The target is a DUF4258 domain-containing protein from Thermoproteota.

Target sequence: MVVLSPLYSLHVSKHARERMEERRVSLDEVIEALEDPVQIVYDEENDVYLALGSNEIAVVYAARGRVVEIVTVLRRQEYEALVGRLQGRRYKVVY

Starting binder sequence: NELSAEDFVAQMRQLIRRMEASGGRRRERYRQAARRLHRRFMRQFFRPVRRELGRPPARGAPQ

In silico complex, binder last:
């Protein structure tokens, strides 16, 4: 899904849309997680951010130029497993 | 002036580097700056998206 404005483009990848459908996660919930995260991790190797919201949805996104792309969504448990394993050597906790 | 996604990423990377080089209260100040920057950027970015989707503001101001 692509949402266009005069200044910004929001892209939701096919994979992210499939995971959102599968988990019954709305675009509203994705936006809520991004606007008020409880934790943010930066993955330097892939140049993506992982934002965990208080709504227990984690959003993986890339920001380049005027485009924000939602790469995937995770539930909290999936996010914690990802961050806590081999990914720990490839990421930096922002807060 | 609106913050581009490119500027947001550059500023976040700089704050991360400063946090890595700091401890104590200085590190905490940089952490809070990163939190504020992220929140500001995302609210700025999603404001037109919310208007297109017809979502009301989540603000708790008395109506």
């Amino acid at each position: 899904m692509v949402v266009l404005s005069p200044l910004y483009s929001l892209h939701v990848s096919k994979h992210a849309r499939e995971r959102m459908e599968e988990r019954r996660v709305s675009l509203d919930e994705v936006i809520e997680a991004l606007e008020d995260p409880v934790q943010i991790v930066y993955d330097e190797e892939n140049d993506v951010y992982l934002a965990l919201g208080s709504n227990e949805i984690a959003v993986v996104y890339a920001a380049r130029g005027r485009v924000v792309e939602i790469v995937t969504v995770l539930r909290r448990q999936e996010y914690e497993a990802l961050v806590g394993r081999l990914q720990g050597r490839r990421y930096k906790v922002v807060y | 002036n609106e913050l581009s996604a490119e500027d947001f990423v550059a500023q976040m990377r700089q704050l991360i580097r400063r946090m890595e080089a700091s401890g104590g209260r200085r590190r905490e100040r940089y952490r809070q700056a990163a939190r504020r920057l992220h929140r500001r950027f995302m609210r700025q970015f999603f404001r037109p998206v919310r208007r297109e989707l017809g979502r009301p503001p989540a603000r708790g101001a008395p109506q």

Every structure and every effect on binding here is computed, so read them as plausible estimates that no experiment has checked.

The first step changes the binder's A to D at position 5 and R to H at position 31, and it is predicted to be harmful. In the starting design, A5 on helix 1 rests against target A63 and shares a backbone hydrogen bond with target G65, while R31 on helix 2 lies against target Y95. The variant cannot be placed reliably on the target, so neither replacement can be singled out. The starting design remains the incumbent.

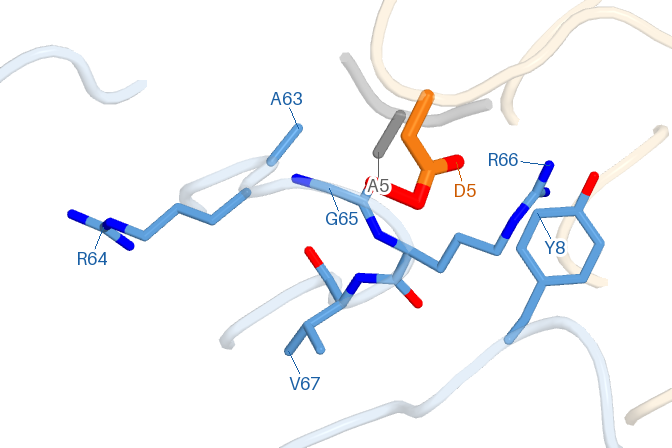
A to D at position 5, with the old side chain in gray, the new one in orange and target residues, including A63 and G65, in blue. Here and below, any dashes link polar atoms that lie close in one sampled model; a bond that most other predictions lack is treated as absent in the text.

Changing R to K at position 13 and F to D at position 46 gives a large predicted loss. Binder R13 hydrogen-bonds to target Y42 and pairs with target D47, and binder F46 sits among the target's L10, I31 and L34. No dependable binding mode emerges afterwards. A carboxylate in that hydrophobic patch is probably costly, though lysine may also fail to reproduce arginine's contacts.

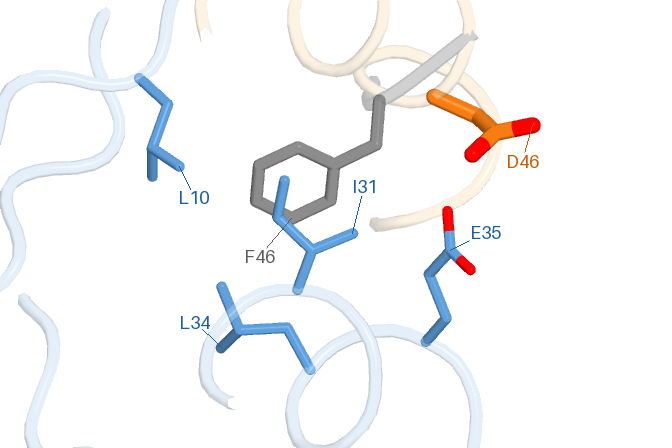
F to D at position 46, with target L10, I31, L34 and E35.

With R to L at position 55, the modelled interface improves greatly. This residue, in the loop after helix 2, gives up its salt bridge to target D28 but stays in contact with it. Binder R50 now pairs with that aspartate, and binder M19 reaches target V94, while binder V49 leaves target V3. Perhaps removing a competing arginine lets R50 settle into a better position. This variant becomes the incumbent.

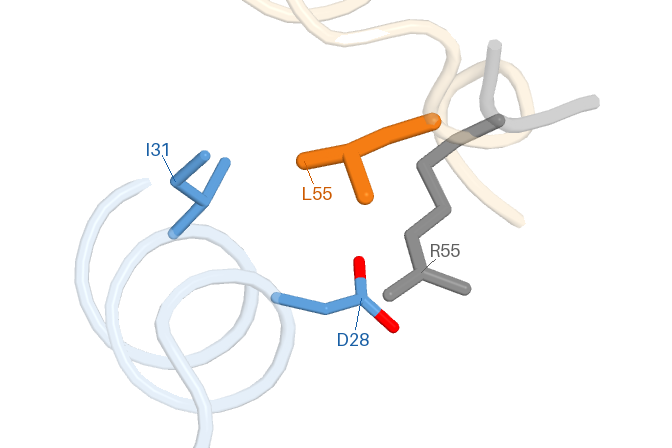
R to L at position 55, beside target D28 and I31.

The next step, H to D at position 38 with L to K at position 53, comes out far behind in the prediction. Binder H38 nestles against the target's L34, P37 and I40 and hydrogen-bonds to its Y61 and the backbone of its L34. Aspartate abandons all of these for target Y95, and at position 53 a contact with target V3 gives way to one with target L27. Helix 1 also loses contacts, including the salt bridge to target D47. Emptying the histidine's site is a likely cause, but the lysine may contribute.

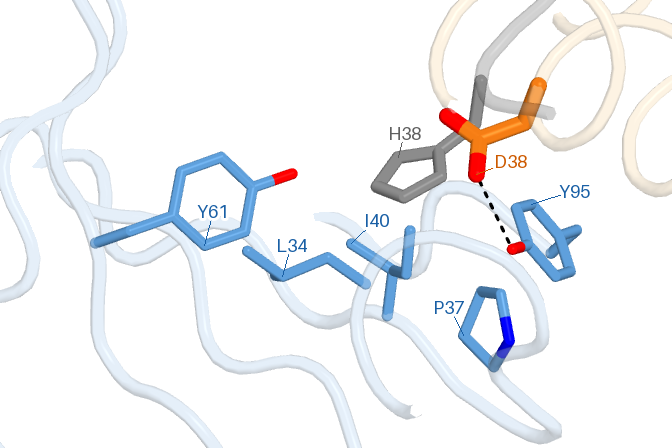
H to D at position 38, with target L34, P37, I40, Y61 and Y95.

R to P at position 35 together with F to Y at position 46 is strongly disfavored by the calculation. The incumbent's R35 leans on target Y95 and its F46 occupies the patch around target I31, whereas the variant has no trustworthy placement. Proline could disrupt helix 2, and the tyrosine hydroxyl could be hard to bury. Either might be enough.

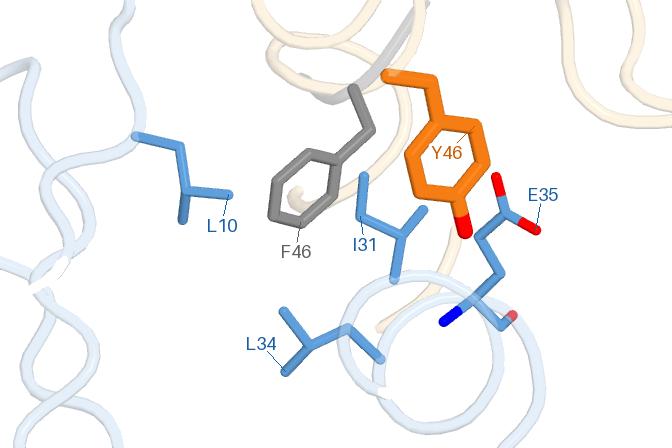
F to Y at position 46, among target L10, I31, L34 and E35.

Combining V to M at position 9 with R to I at position 35 is predicted to be harmless. Methionine keeps valine's contact with target A63 and extends to target Y49, while isoleucine trades target Y95 for target P37 and I40. Both sites seem to accept these nonpolar side chains without net benefit, so the incumbent stays.

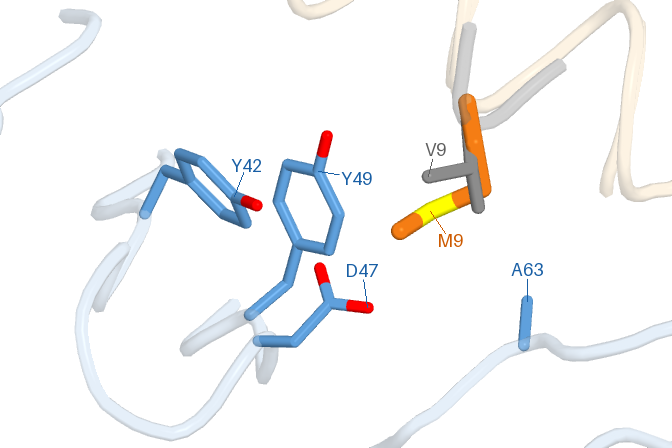
V to M at position 9, near target Y49 and A63.

E to F at position 20 leaves the prediction about level and is not kept. The salt bridge to target K92 goes, and the ring lies against that lysine and target V93. Elsewhere, binder H38 loses its hold on target L34. The added packing may roughly offset what is lost.

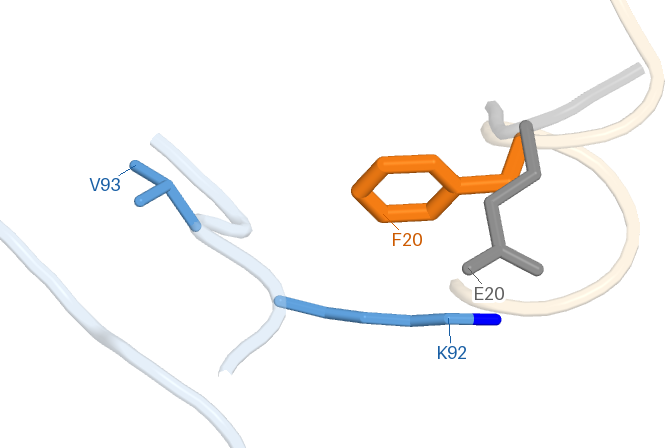
E to F at position 20, with target K92 and V93.

A step with only R to Q at position 50 produces a large predicted loss. In the incumbent, this arginine bridges the target's D28 and E35, and without it the binder's position becomes uncertain. Glutamine can hydrogen-bond but is shorter and neutral, which suggests that this acidic patch needs a long, positively charged partner.

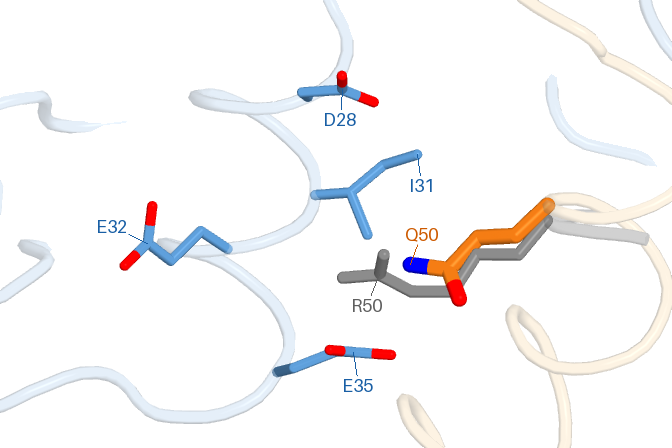
R to Q at position 50, with target D28, I31, E32 and E35.

A to K at position 5 plus R to V at position 27 makes no clear difference to the calculation. Lysine still meets target A63, hydrogen-bonds to the backbone of target G65, and exchanges target R64 for target R66 and V67. Binder position 27 has no lasting contact in either form. There appears to be room for a longer side chain at position 5, but neither replacement is carried forward.

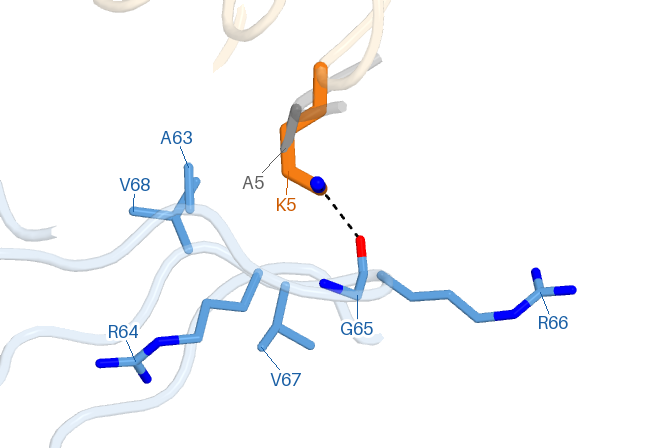
A to K at position 5, along target A63 through V68.

The modelled interface deteriorates sharply with R to V at position 39 and F to G at position 41. Valine loses the salt bridge to target D36 and only grazes target E35, while glycine gives up the ring's contact with target V68. The binder shifts, and its I16 and M19 come away from target V94. Lost charge pairing, lost packing and a more flexible helix could all play a part.

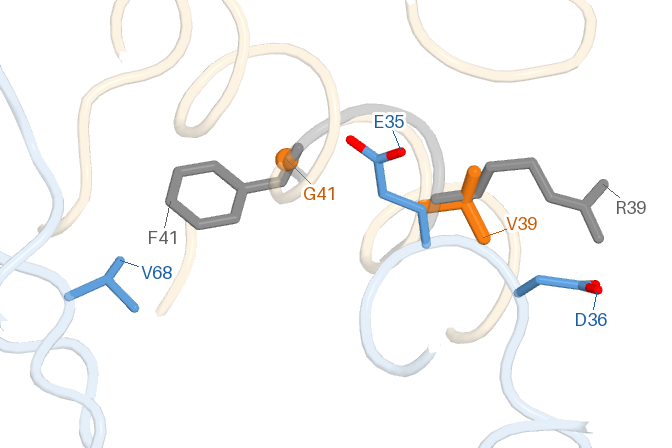
R to V at position 39 and F to G at position 41, with target E35, D36 and V68.

On its own, R to V at position 31 is predicted to be harmless. Valine touches target Y95 as arginine does, so the charge seems dispensable here. New contacts from binder E2 to target L7 and from binder V49 to target V3 bring no clear advantage, and the incumbent is unchanged.

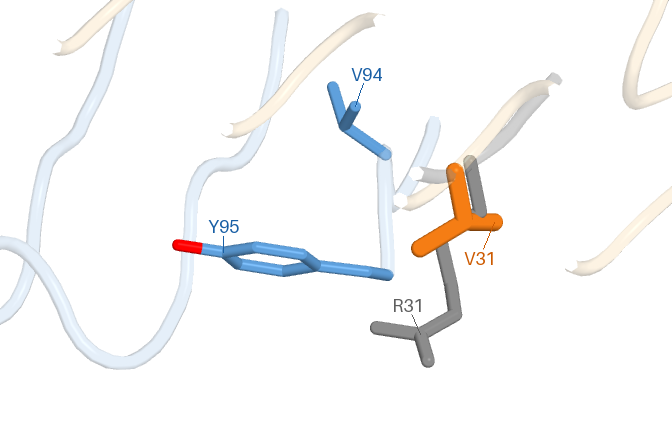
R to V at position 31, beside target V94 and Y95.

Pairing V to L at position 9 with R to H at position 39 comes out behind in the prediction. Leucine reaches target Y49 and A63, just as the tolerated methionine does. Histidine forfeits the salt bridge to target D36 and merely brushes target E35, and binder H38 slips off target L34. Suspicion falls on position 39, since both variants lacking its arginine fare worse, although neither tests it alone.

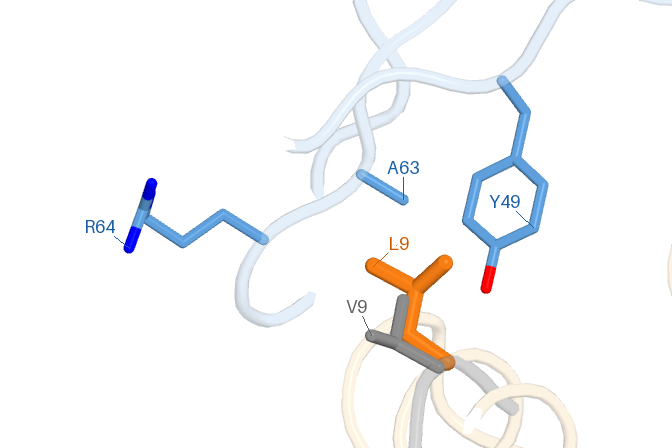
V to L at position 9, with target Y49, A63 and R64.

M to Y at position 19 and M to G at position 42 are together predicted to be very harmful. Binder M19 touches target V94, and binder M42 covers the target's L34, E35 and Y61. The new complex is too uncertain to read contacts from. Glycine plausibly leaves a cavity and weakens helix 2, though the bulkier tyrosine cannot be cleared of blame.

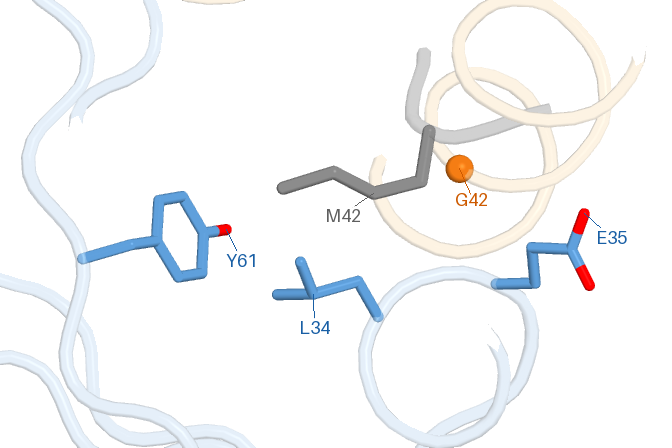
M to G at position 42, with target L34, E35 and Y61.

M to I at position 19 with F to Y at position 45 yields a predicted gain. Isoleucine preserves the contact with target V94. Tyrosine stays against target V68, trades target Y8 and L10 for target V67, and hydrogen-bonds to the backbone of target S9 and V68. A hydroxyl that finds backbone partners is an attractive explanation, but the step does not isolate it. Both replacements enter the incumbent.

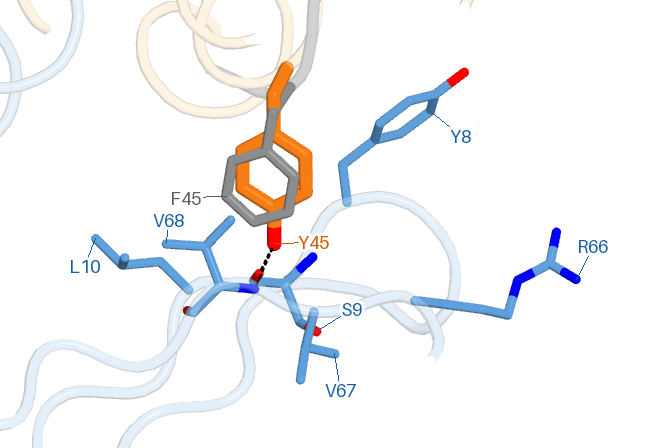
F to Y at position 45, with target Y8, S9, L10, V67 and V68.

A to L at position 5 combined with R to H at position 35 is favored by the calculation. The incumbent's alanine touches only target R66, whereas leucine spreads across the target's A63, R66, V67 and V68. Histidine keeps target Y95 and adds a hydrogen bond to the backbone of target P37. Binder V9 and Y45 lose their contacts with target A63 and V67, respectively. Broader nonpolar coverage and the new hydrogen bond may both help, and the pair is carried forward.

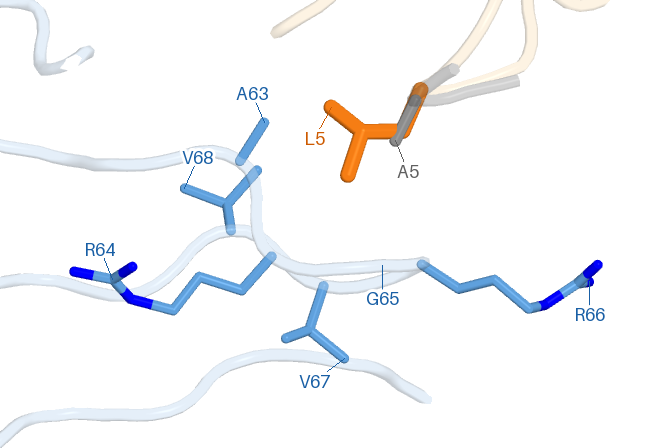
A to L at position 5, with target A63, R66, V67 and V68.

R to Y at position 43 comes out even in the prediction and is not adopted. Either side chain lies against target E35 without a salt bridge, so there may be little charge pairing to lose. Binder P56 also picks up target D28, to no evident effect.

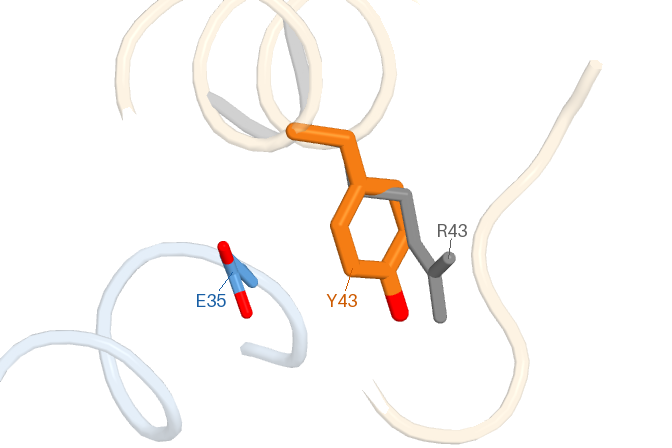
R to Y at position 43, beside target E35.

Changing F to W at position 8 and E to P at position 20 brings a predicted loss. Phenylalanine only skims target Y61, and tryptophan finds target Y49, but proline removes the salt bridge to target K92. Helix 1 rearranges its contacts, with M12 leaving target Y49 and both I16 and I19 leaving target V94. Since phenylalanine at position 20 loses that salt bridge harmlessly, helix distortion by proline or crowding by tryptophan is the likelier cause.

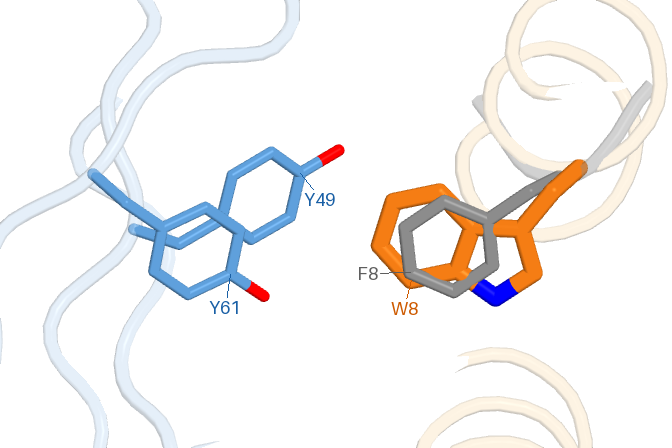
F to W at position 8, with target Y49 and Y61.

H to M at position 38 is predicted to be harmless, and the incumbent stays. Methionine makes none of histidine's hydrogen bonds but fits against the same target residues, L34, P37, I40 and Y61. Filling this largely nonpolar site therefore seems to matter more than hydrogen bonding within it.

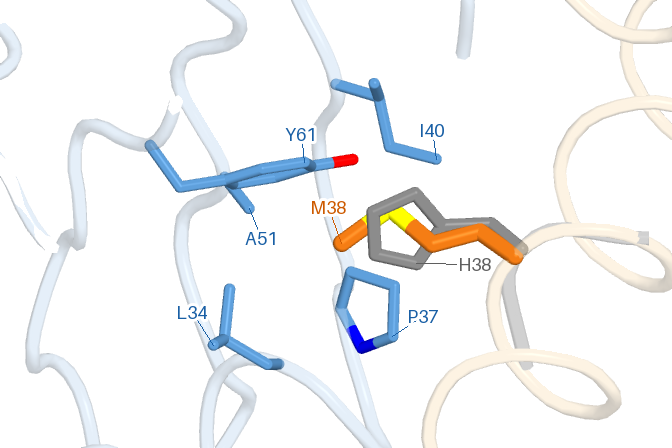
H to M at position 38, among target L34, P37, I40 and Y61.

The best design overall carries L5, I19, H35, Y45 and L55. It comes out far ahead of the start in the prediction, with a confidently modelled interface.

Final binder sequence: NELSLEDFVAQMRQLIRRIEASGGRRRERYRQAAHRLHRRFMRQYFRPVRRELGLPPARGAPQ

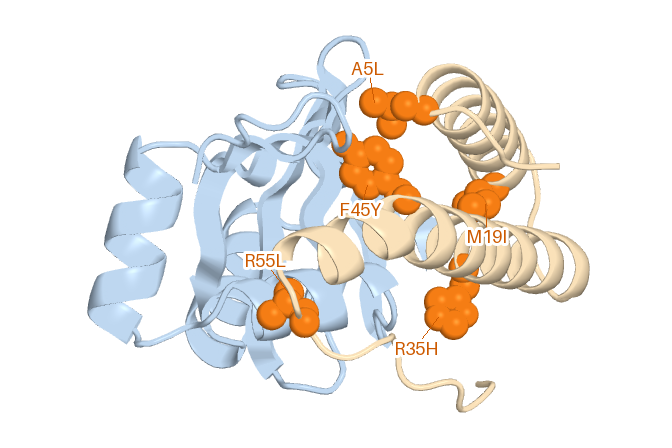
The whole final complex, with the target in pale blue, the binder in pale orange and side chains that differ from the start as orange spheres.

Against this target, the predictions favor a helix 2 that covers the nonpolar surface around the target's I31, L34 and Y61, using histidine or methionine at 38, methionine at 42 and phenylalanine at 46. They favor arginine at 50 for target D28 and E35 and leucine over arginine at 55, each supported by a single replacement. Paired replacements point less firmly to arginine at 39 for target D36, tyrosine at 45 and histidine at 35 for the target's backbone, and leucine at 5 for the stretch from target A63 to V68. The rest of helix 1 offers nonpolar side chains at 12, 16 and 19 to target Y49 and V94, and arginine at 13 to target Y42 and D47.

Binder positions 9, 20, 27, 31 and 43 accept some variation. The calculation disfavors losing the arginine at 50 and, with the caution that these all come in pairs, designs with aspartate at 5, 38 or 46, or with proline or glycine at helical positions that contact the target.